The target is a DNA-binding protein from Bacillota, possibly a single domain of it.

Target sequence: MGITAITKETRRMSYDEVLESCGMMQLKCLAALVFVGLPLTANELAKKMANSGAIPYFDRNFVHPRLNELVEKGLVEVKGKRKCTVTGKTCAEYYLSDEGMKVILQLL

Starting nanobody, numbered sequentially along the chain: QVQLVESGGGLVQAEGSLRLSCLVSGDTSNTLFAGWYRQAPGKQREFVARIILGSSTQYADSVRGRFTISKDNSKKTLYLQMGSLQPEDTAVYYCRLRSRTSYWGQGTQVTVSS

Folding the sequences together gives this model.
């Protein structure tokens, strides 16, 4: 456990500290979520991002690990499960947490 | 590194139209937002319009319905089509490209005479 983890538990990180802790693909995922404004499955988000050119082609693997990382950071939440429009299968859907929303809005 | 050069500003009569261009050079693969801001004399810089992840548009309330942001990827150019211009639209208009950091152009003056 590093000193950054302890600091995070004892006080809120600044907006700048949170942004610097995020990789570029994590930031793209946050931006795509705020644009859509609705919870999405990993495949739905990947499809949106591929169609917009944010990732080079449709592949869940560009997105799903980033969503897991963002959940661990408290910037994204699993909002429930539903039938995915891409696969037809029931899977988790994700959206911005309140903290994630604050982070992405500061970029705007 | 990214460089932005605005053009298309000038003097126009009220109710007129103008199209601003922003030529983008450099690596844009990590762009989150691209857009236009403006600053009138004695005022703070304000948001005008942006494109999110290259596809979604947002507008300030004061310009919605009158201005249109667009881009042409083949020309590496971001546009702001400005219609129904009013004296209150007089400002220096800046192109912005946002990745982890912001890149700004030098600005182009738009003056709307009454």
């Amino acid at each position: 456990m590093g000193i950054t983890a302890i600091t995070k538990e004892t006080r809120r990180m600044s907006y700048d500290e949170v942004l610097e802790s995020c990789g570029m693909m994590q930031l793209k995922c946050l931006a795509a979520l705020v644009f859509v404004g609705l919870p999405l499955t990993a495949n739905e988000l990947a499809k949106k991002m591929a169609n917009s050119g944010a990732i080079p082609y449709f592949d869940r693997n560009f997105v799903h690990p980033r969503l897991n990382e963002l959940v661990e950071k408290g910037l994204v939440e699993v909002k429930g499960k539903r039938k995915c429009t891409v696969t037809g299968k029931t899977c988790a859907e994700y959206y911005l947490s309140d903290e994630g929303m604050k982070v992405i809005l500061q970029l705007l | 590194q990214v460089q932005l050069v605005e053009s298309g500003g000038g003097l126009v009569q009220a109710e007129g139209s103008l199209r601003l261009s922003c030529l983008v050079s450099g690596d844009t693969s990590n762009t989150l937002f691209a857009g236009w801001y403006r600053q009138a004399p004695g005022k703070q810089r304000e948001f005008v319009a942006r494109i999110i992840l290259g596809s979604s548009t947002q507008y300030a309330d004061s310009v919605r319905g009158r201005f249109t942001i667009s881009k042409d990827n083949s020309k590496k150019t971001l546009y702001l089509q400005m219609g129904s211009l009013q004296p209150e639209d007089t400002a220096v208009y800046y192109c912005r490209l946002r990745s982890r950091t912001s890149y700004w152009g030098q600005g182009t003056q738009v003056t709307v005479s009454s």

All structures and binding outcomes here are computer predictions, not measurements.

## Mutant 1

Q: What's the likely effect of S55Q, in the binder's CDR2?

A: Likely no real change. Serine rests against the target's S52, and so does glutamine. The longer polar side chain seems to fit without finding a new partner, so the starting design stays.

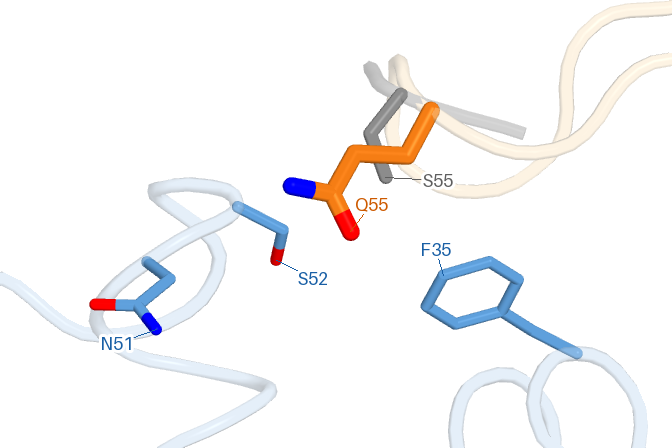
S55Q beside target F35, N51 and S52, with the old side chain gray, the new one orange and the target's residues blue. Throughout, dashed lines are the polar contacts of just the one model drawn; the text follows the consensus of the predictions, so the two can differ.

## Mutant 2

Q: Is N30G, in CDR1, expected to increase the binder's affinity for the target?

A: No; a decrease is expected. Asparagine lies against the target's helical M24, whereas glycine only grazes M24 and K28. Removing the side chain probably leaves this patch uncovered. N30 stays.

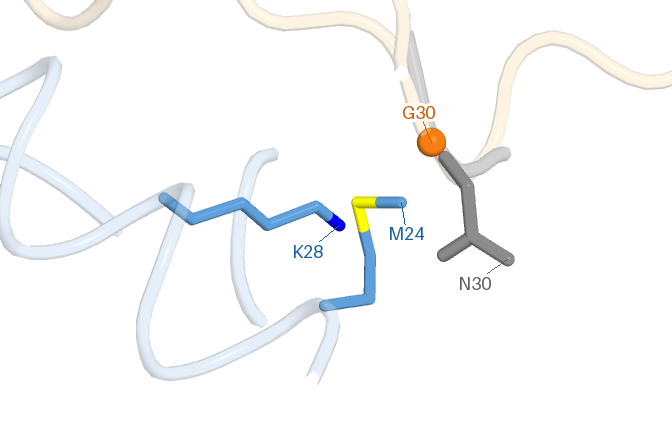
N30G with target M24 and K28.

## Mutant 3

Q: What's L53K, in CDR2, likely to do to binding?

A: Likely diminish it greatly. Leucine nestles among the target's K28, A31, A32 and A54, while the lysine mutant cannot be placed reliably on the target. A positive charge plausibly clashes with the chemistry of a patch made of alanines and another lysine. L53 stays.

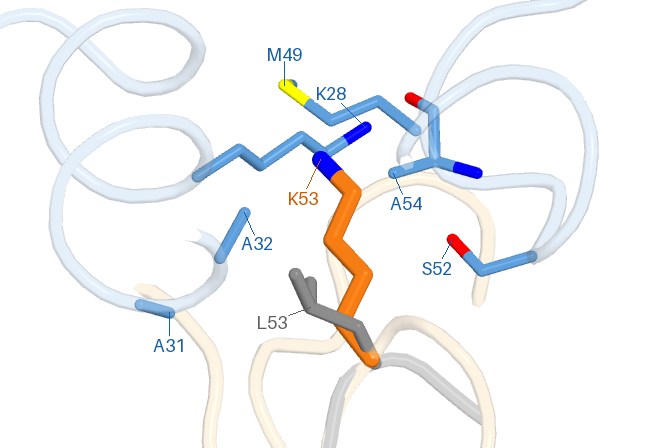
L53K, overlaid on the earlier design's pose, with target K28, A31, A32, M49, S52 and A54.

## Mutant 4

Q: Would a mutant with R98V and S99K, both in CDR3, be a stronger or a weaker candidate for binding?

A: Stronger, it seems. Valine keeps arginine's contact with the target's L107, and may be a better match for that nonpolar side chain. K99 brushes target M24, as serine did, and now L107 too. Elsewhere, binder N30 gains a hydrogen bond to target K28, and binder R100 settles against target L27. Neither edit can be credited alone, and both carry forward in the best design so far.

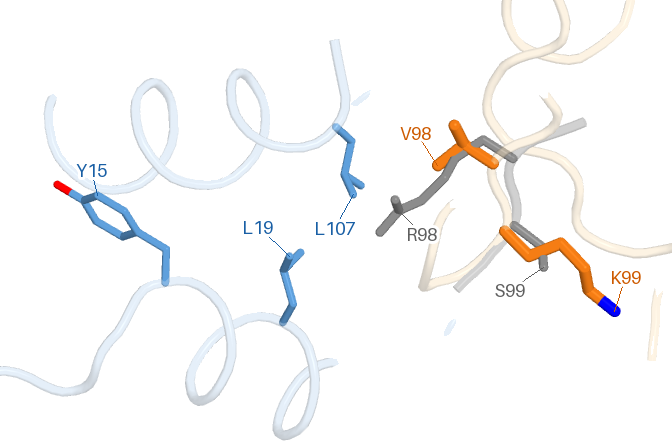
R98V and S99K with target Y15, L19 and L107.

## Mutant 5

Q: What's the likely effect of adding S56M, in CDR2?

A: Likely a gain in binding. Serine touches the target's F35; methionine keeps that contact and reaches target K48, while binder Q58 also meets F35. A long, flexible, nonpolar side chain probably suits both the aromatic ring and the lysine's hydrocarbon stem. S56M joins the best design so far.

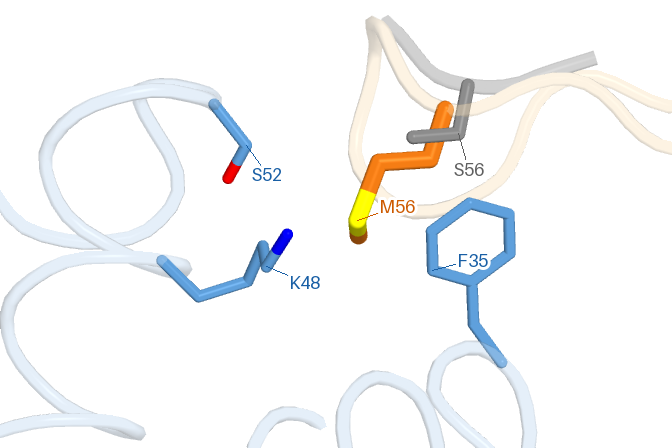
S56M with target F35, K48 and S52.

## Mutant 6

Q: Are R50I and L53W, both in CDR2, expected to increase affinity?

A: No; a large decrease is expected. Position 50 trades the target's L108 for F35. Tryptophan at 53 gains target S52 and G53 but gives up A31. Binder R100 picks up target M24, yet binder F33 loses target A31 and I104. The bulky ring may push the binder off the helices, though this pair cannot separate the edits. Neither is kept.

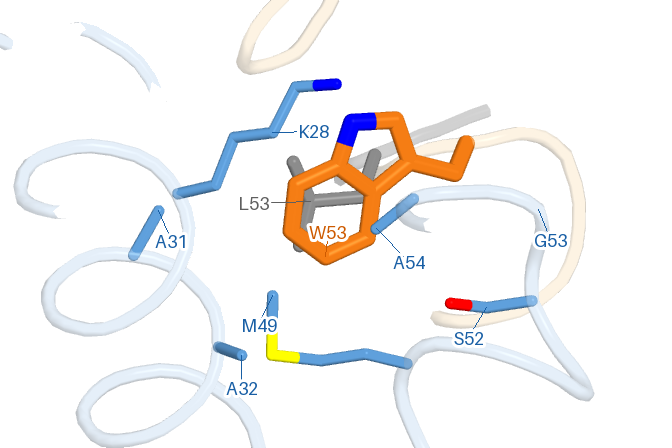
L53W with target K28, A31, A32, M49, S52, G53 and A54.

## Mutant 7

Q: What are N30K in CDR1 and R100W in CDR3 likely to do to binding?

A: Likely diminish it sharply. K30 still touches the target's M24 but loses asparagine's hydrogen bond to target K28, which now faces a like charge. W100 lies against target L19, M24 and L27, but lacks arginine's hydrogen bonds to the backbone of target L19 and C22. Binder M56 gains target S52. The added packing apparently fails to repay the lost hydrogen bonds, and both edits are dropped.

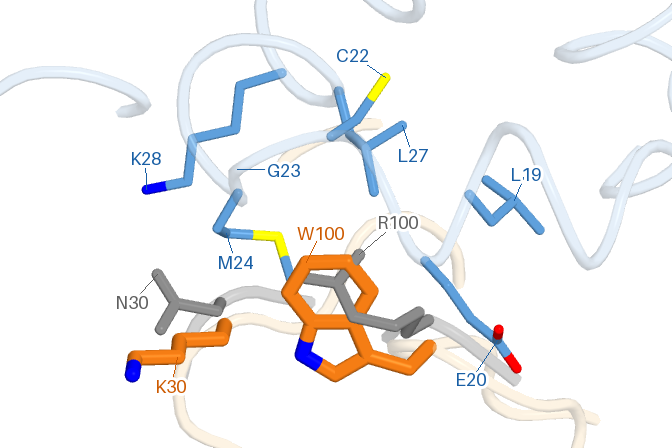
R100W and N30K with target L19, E20, C22, G23, M24, L27 and K28.

## Mutant 8

Q: Would the R100Q mutant be a stronger or a weaker candidate for binding?

A: Weaker, it seems. Like arginine, glutamine hydrogen-bonds to the backbone of target L19 and C22 and leans on L27, so the contacts don't explain the loss. Arginine's positive charge may matter near these backbone carbonyls and the target's acidic E20. R100 stays.

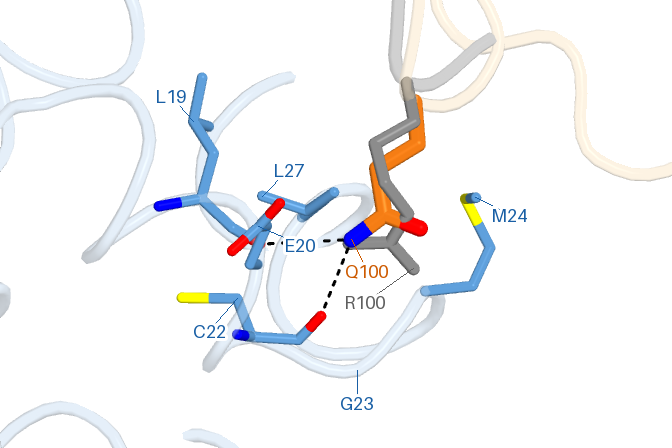
R100Q with target L19, E20, C22, G23, M24 and L27.

## Mutant 9

Q: What's the likely effect of T57M with Q58F, both in CDR2?

A: Likely a loss in binding. Position 57 only skims the target's F35, before and after. Q58 rests on F35, but phenylalanine finds no lasting partner, and binder M56 loses target K48. Extra hydrophobicity seems of little use when it doesn't reach the target. Neither edit is kept.

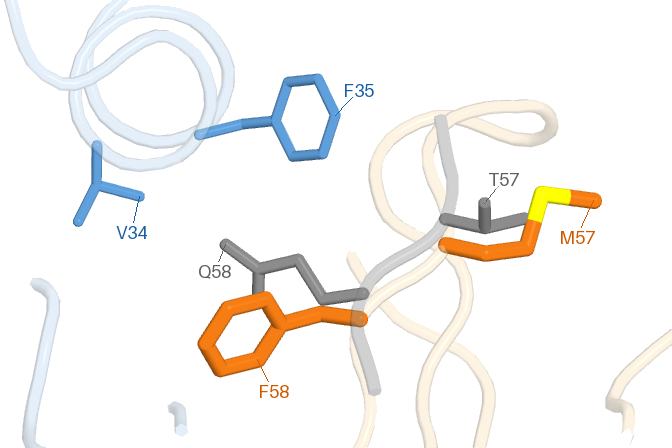
Q58F and T57M with target V34 and F35.

## Mutant 10

Q: Are L32P in CDR1 and S55K in CDR2 expected to increase affinity?

A: No; a steep decrease is expected. Binder L32 covers the target's M24, L27 and K28, and binder S55 touches target S52, but the mutant has no dependable pose. Proline shortens the nonpolar side chain and constrains the loop, while lysine adds charge. Either could be responsible, and both are dropped.

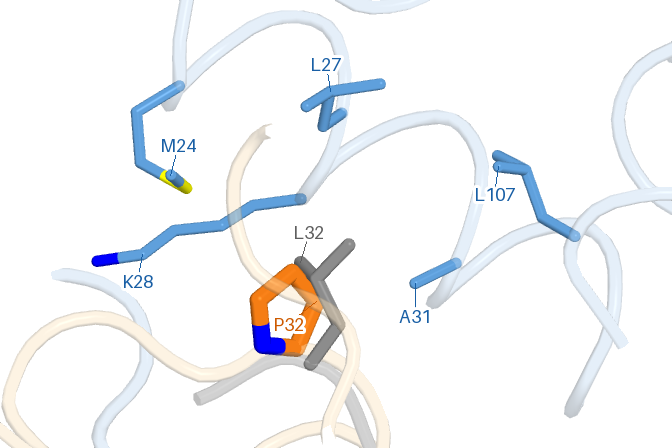
L32P with target M24, L27, K28, A31 and L107.

## Mutant 11

Q: What are L32W in CDR1 and L53Q in CDR2 likely to do to binding?

A: Likely diminish it greatly. Both leucines lie along the target helix bearing K28, and with them replaced no trustworthy pose emerges. Tryptophan may be too large at 32, and glutamine too polar for the target alanines around 53. Both leucines stay.

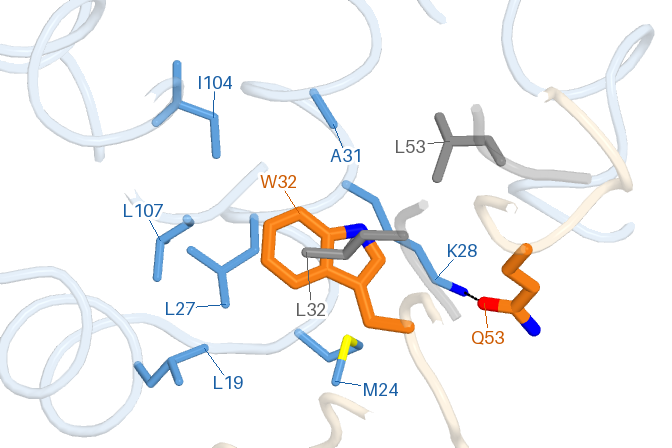
L32W and L53Q with target L19, M24, L27, K28, A31, I104 and L107.

## Mutant 12

Q: Would a mutant with M56I in CDR2 and V98L in CDR3 be a stronger or a weaker candidate for binding?

A: Much weaker, it seems. Isoleucine loses the target's K48 and hardly reaches F35. L98 meets target L107 as valine did, but binder F33 loses target A31 and I104, and binder R96 loses its hydrogen bond to the backbone of target L108. Every side chain involved in the edits is nonpolar, so shape is the probable cause. Neither edit is kept.

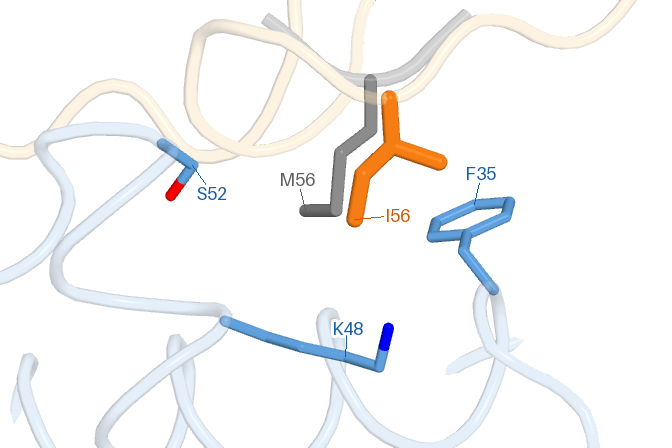
M56I with target F35, K48 and S52.

## Mutant 13

Q: What's the likely effect of L53W on its own?

A: Likely a large loss in binding. Tryptophan keeps the target's K28, A32 and A54 and adds S52, but leaves A31. Binder R50 gains a hydrogen bond to the backbone of target L108, while binder F33 loses target A31 and I104 and binder S55 loses target S52. This echoes mutant 6 without R50I, suggesting that the ring is simply too large for the site. L53 stays.

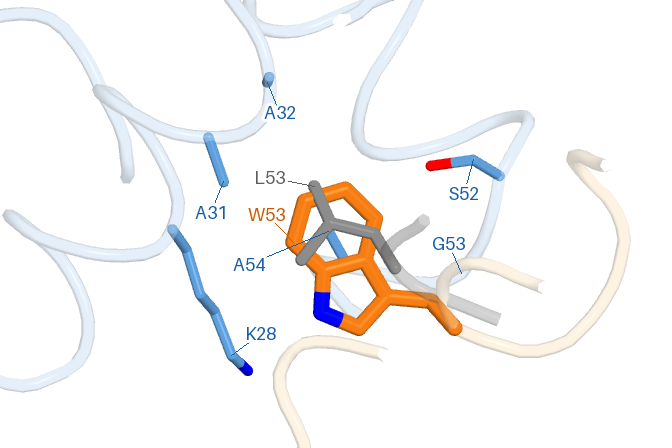
L53W with target K28, A31, A32, S52, G53 and A54.

## Mutant 14

Q: Is S55Y, in CDR2, expected to increase affinity?

A: No; a large decrease is expected. Tyrosine touches the target's S52 as serine does, but binder M56 loses target K48. That hardly explains so large a drop. Since flexible glutamine is tolerated here, the rigid ring may crowd the loop. S55 stays.

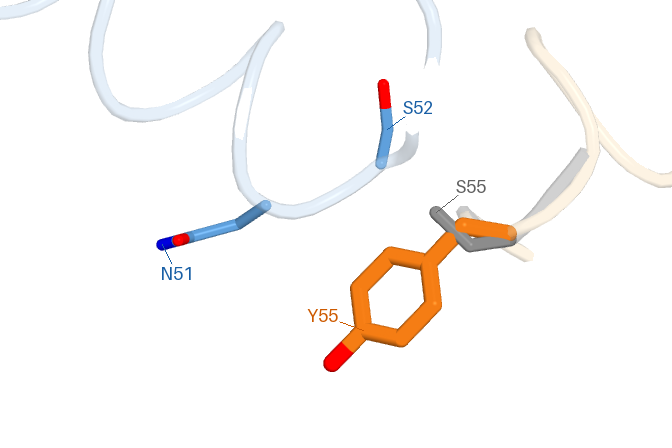
S55Y with target N51 and S52.

## Mutant 15

Q: What are F33V in CDR1 and I52P in CDR2 likely to do to binding?

A: Likely enhance it. F33 contacts the target's A31, I104, L107 and L108, whereas valine contacts F35, which P52 also touches as isoleucine did. Binder L32 takes over target A31, L107 and L108. Binder R50, L53 and S55 let go of target L108, A31 and S52, respectively. The smaller side chains may let the loops reseat, with L32 filling the space the ring leaves. The credit is shared, and both edits enter the best design so far.

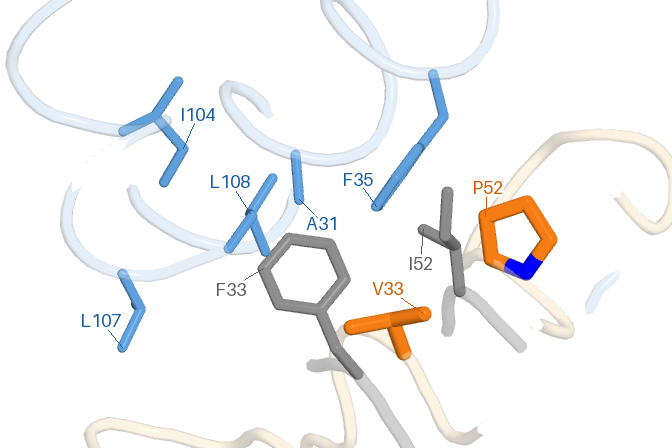
F33V and I52P with target A31, F35, I104, L107 and L108.

## Mutant 16

Q: Would a mutant with L32G in CDR1 and L53W in CDR2 be a stronger or a weaker candidate for binding?

A: Far weaker, it seems. The leucines' contacts with the target's K28, A31, A32, A54, L107 and L108 give way to a different pose. G32 forms a backbone-to-backbone hydrogen bond with target F35, and W53 does so with target G37, which it also lies against. These bonds apparently cannot replace the leucines' nonpolar fit. Both edits are dropped.

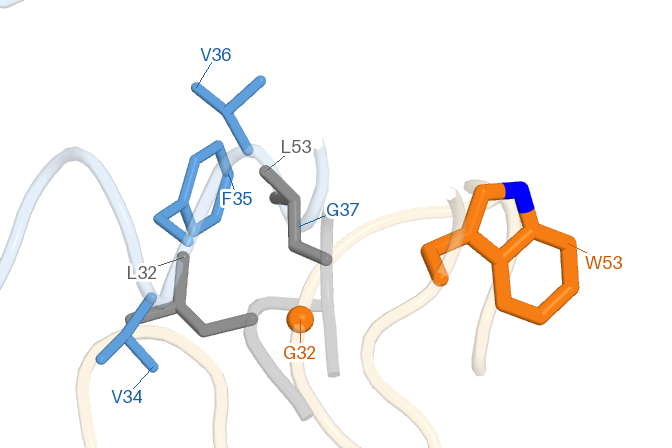
L32G and L53W with target V34, F35, V36 and G37, the earlier binder overlaid on the mutant's pose.

## The resulting design

The best design overall is mutant 15, carrying F33V, I52P, S56M, R98V and S99K. It is predicted to bind far better than the start, with a confidently modelled interface.

Final sequence: QVQLVESGGGLVQAEGSLRLSCLVSGDTSNTLVAGWYRQAPGKQREFVARIPLGSMTQYADSVRGRFTISKDNSKKTLYLQMGSLQPEDTAVYYCRLVKRTSYWGQGTQVTVSS

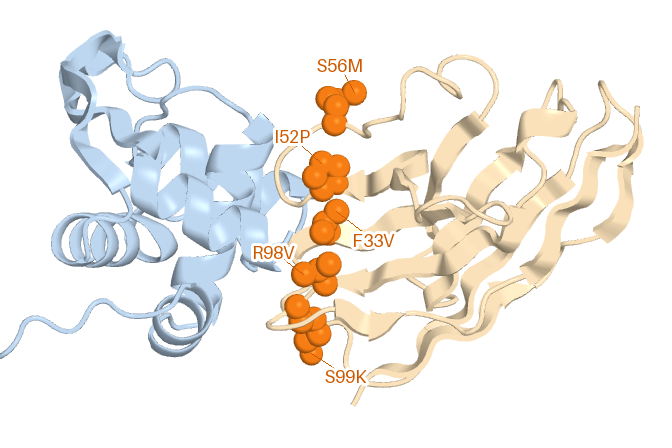
The final complex, with the target pale blue, the binder pale orange and side chains that differ from the start as orange spheres.

## What this target wants

The predictions favor medium-sized nonpolar side chains against the target's helices. Binder L32 covers target K28, A31, L107 and L108, binder L53 covers K28, A32 and A54, and binder V98 meets L107. Compact V33 and P52, favored as a pair, join binder R50 and S55 around target F35. Methionine at binder position 56 helps when introduced, though it is not among the final design's main contacts.

Around this core, the predictions favor specific polar partners. Binder N30 hydrogen-bonds to target K28, and binder G54's backbone to target S52. Binder S55, R96 and R100 bond to the target's backbone, at F35, at L108, and at L19 and C22 respectively. Arginine fares better at 100 than glutamine, even with matching contacts.

The predictions disfavor lysine or tryptophan at binder position 53, tyrosine at 55 and glycine at 30. Every mutant replacing binder L32 also fares badly, though always alongside another edit. Overall, a close fit appears to count for more here than added bulk.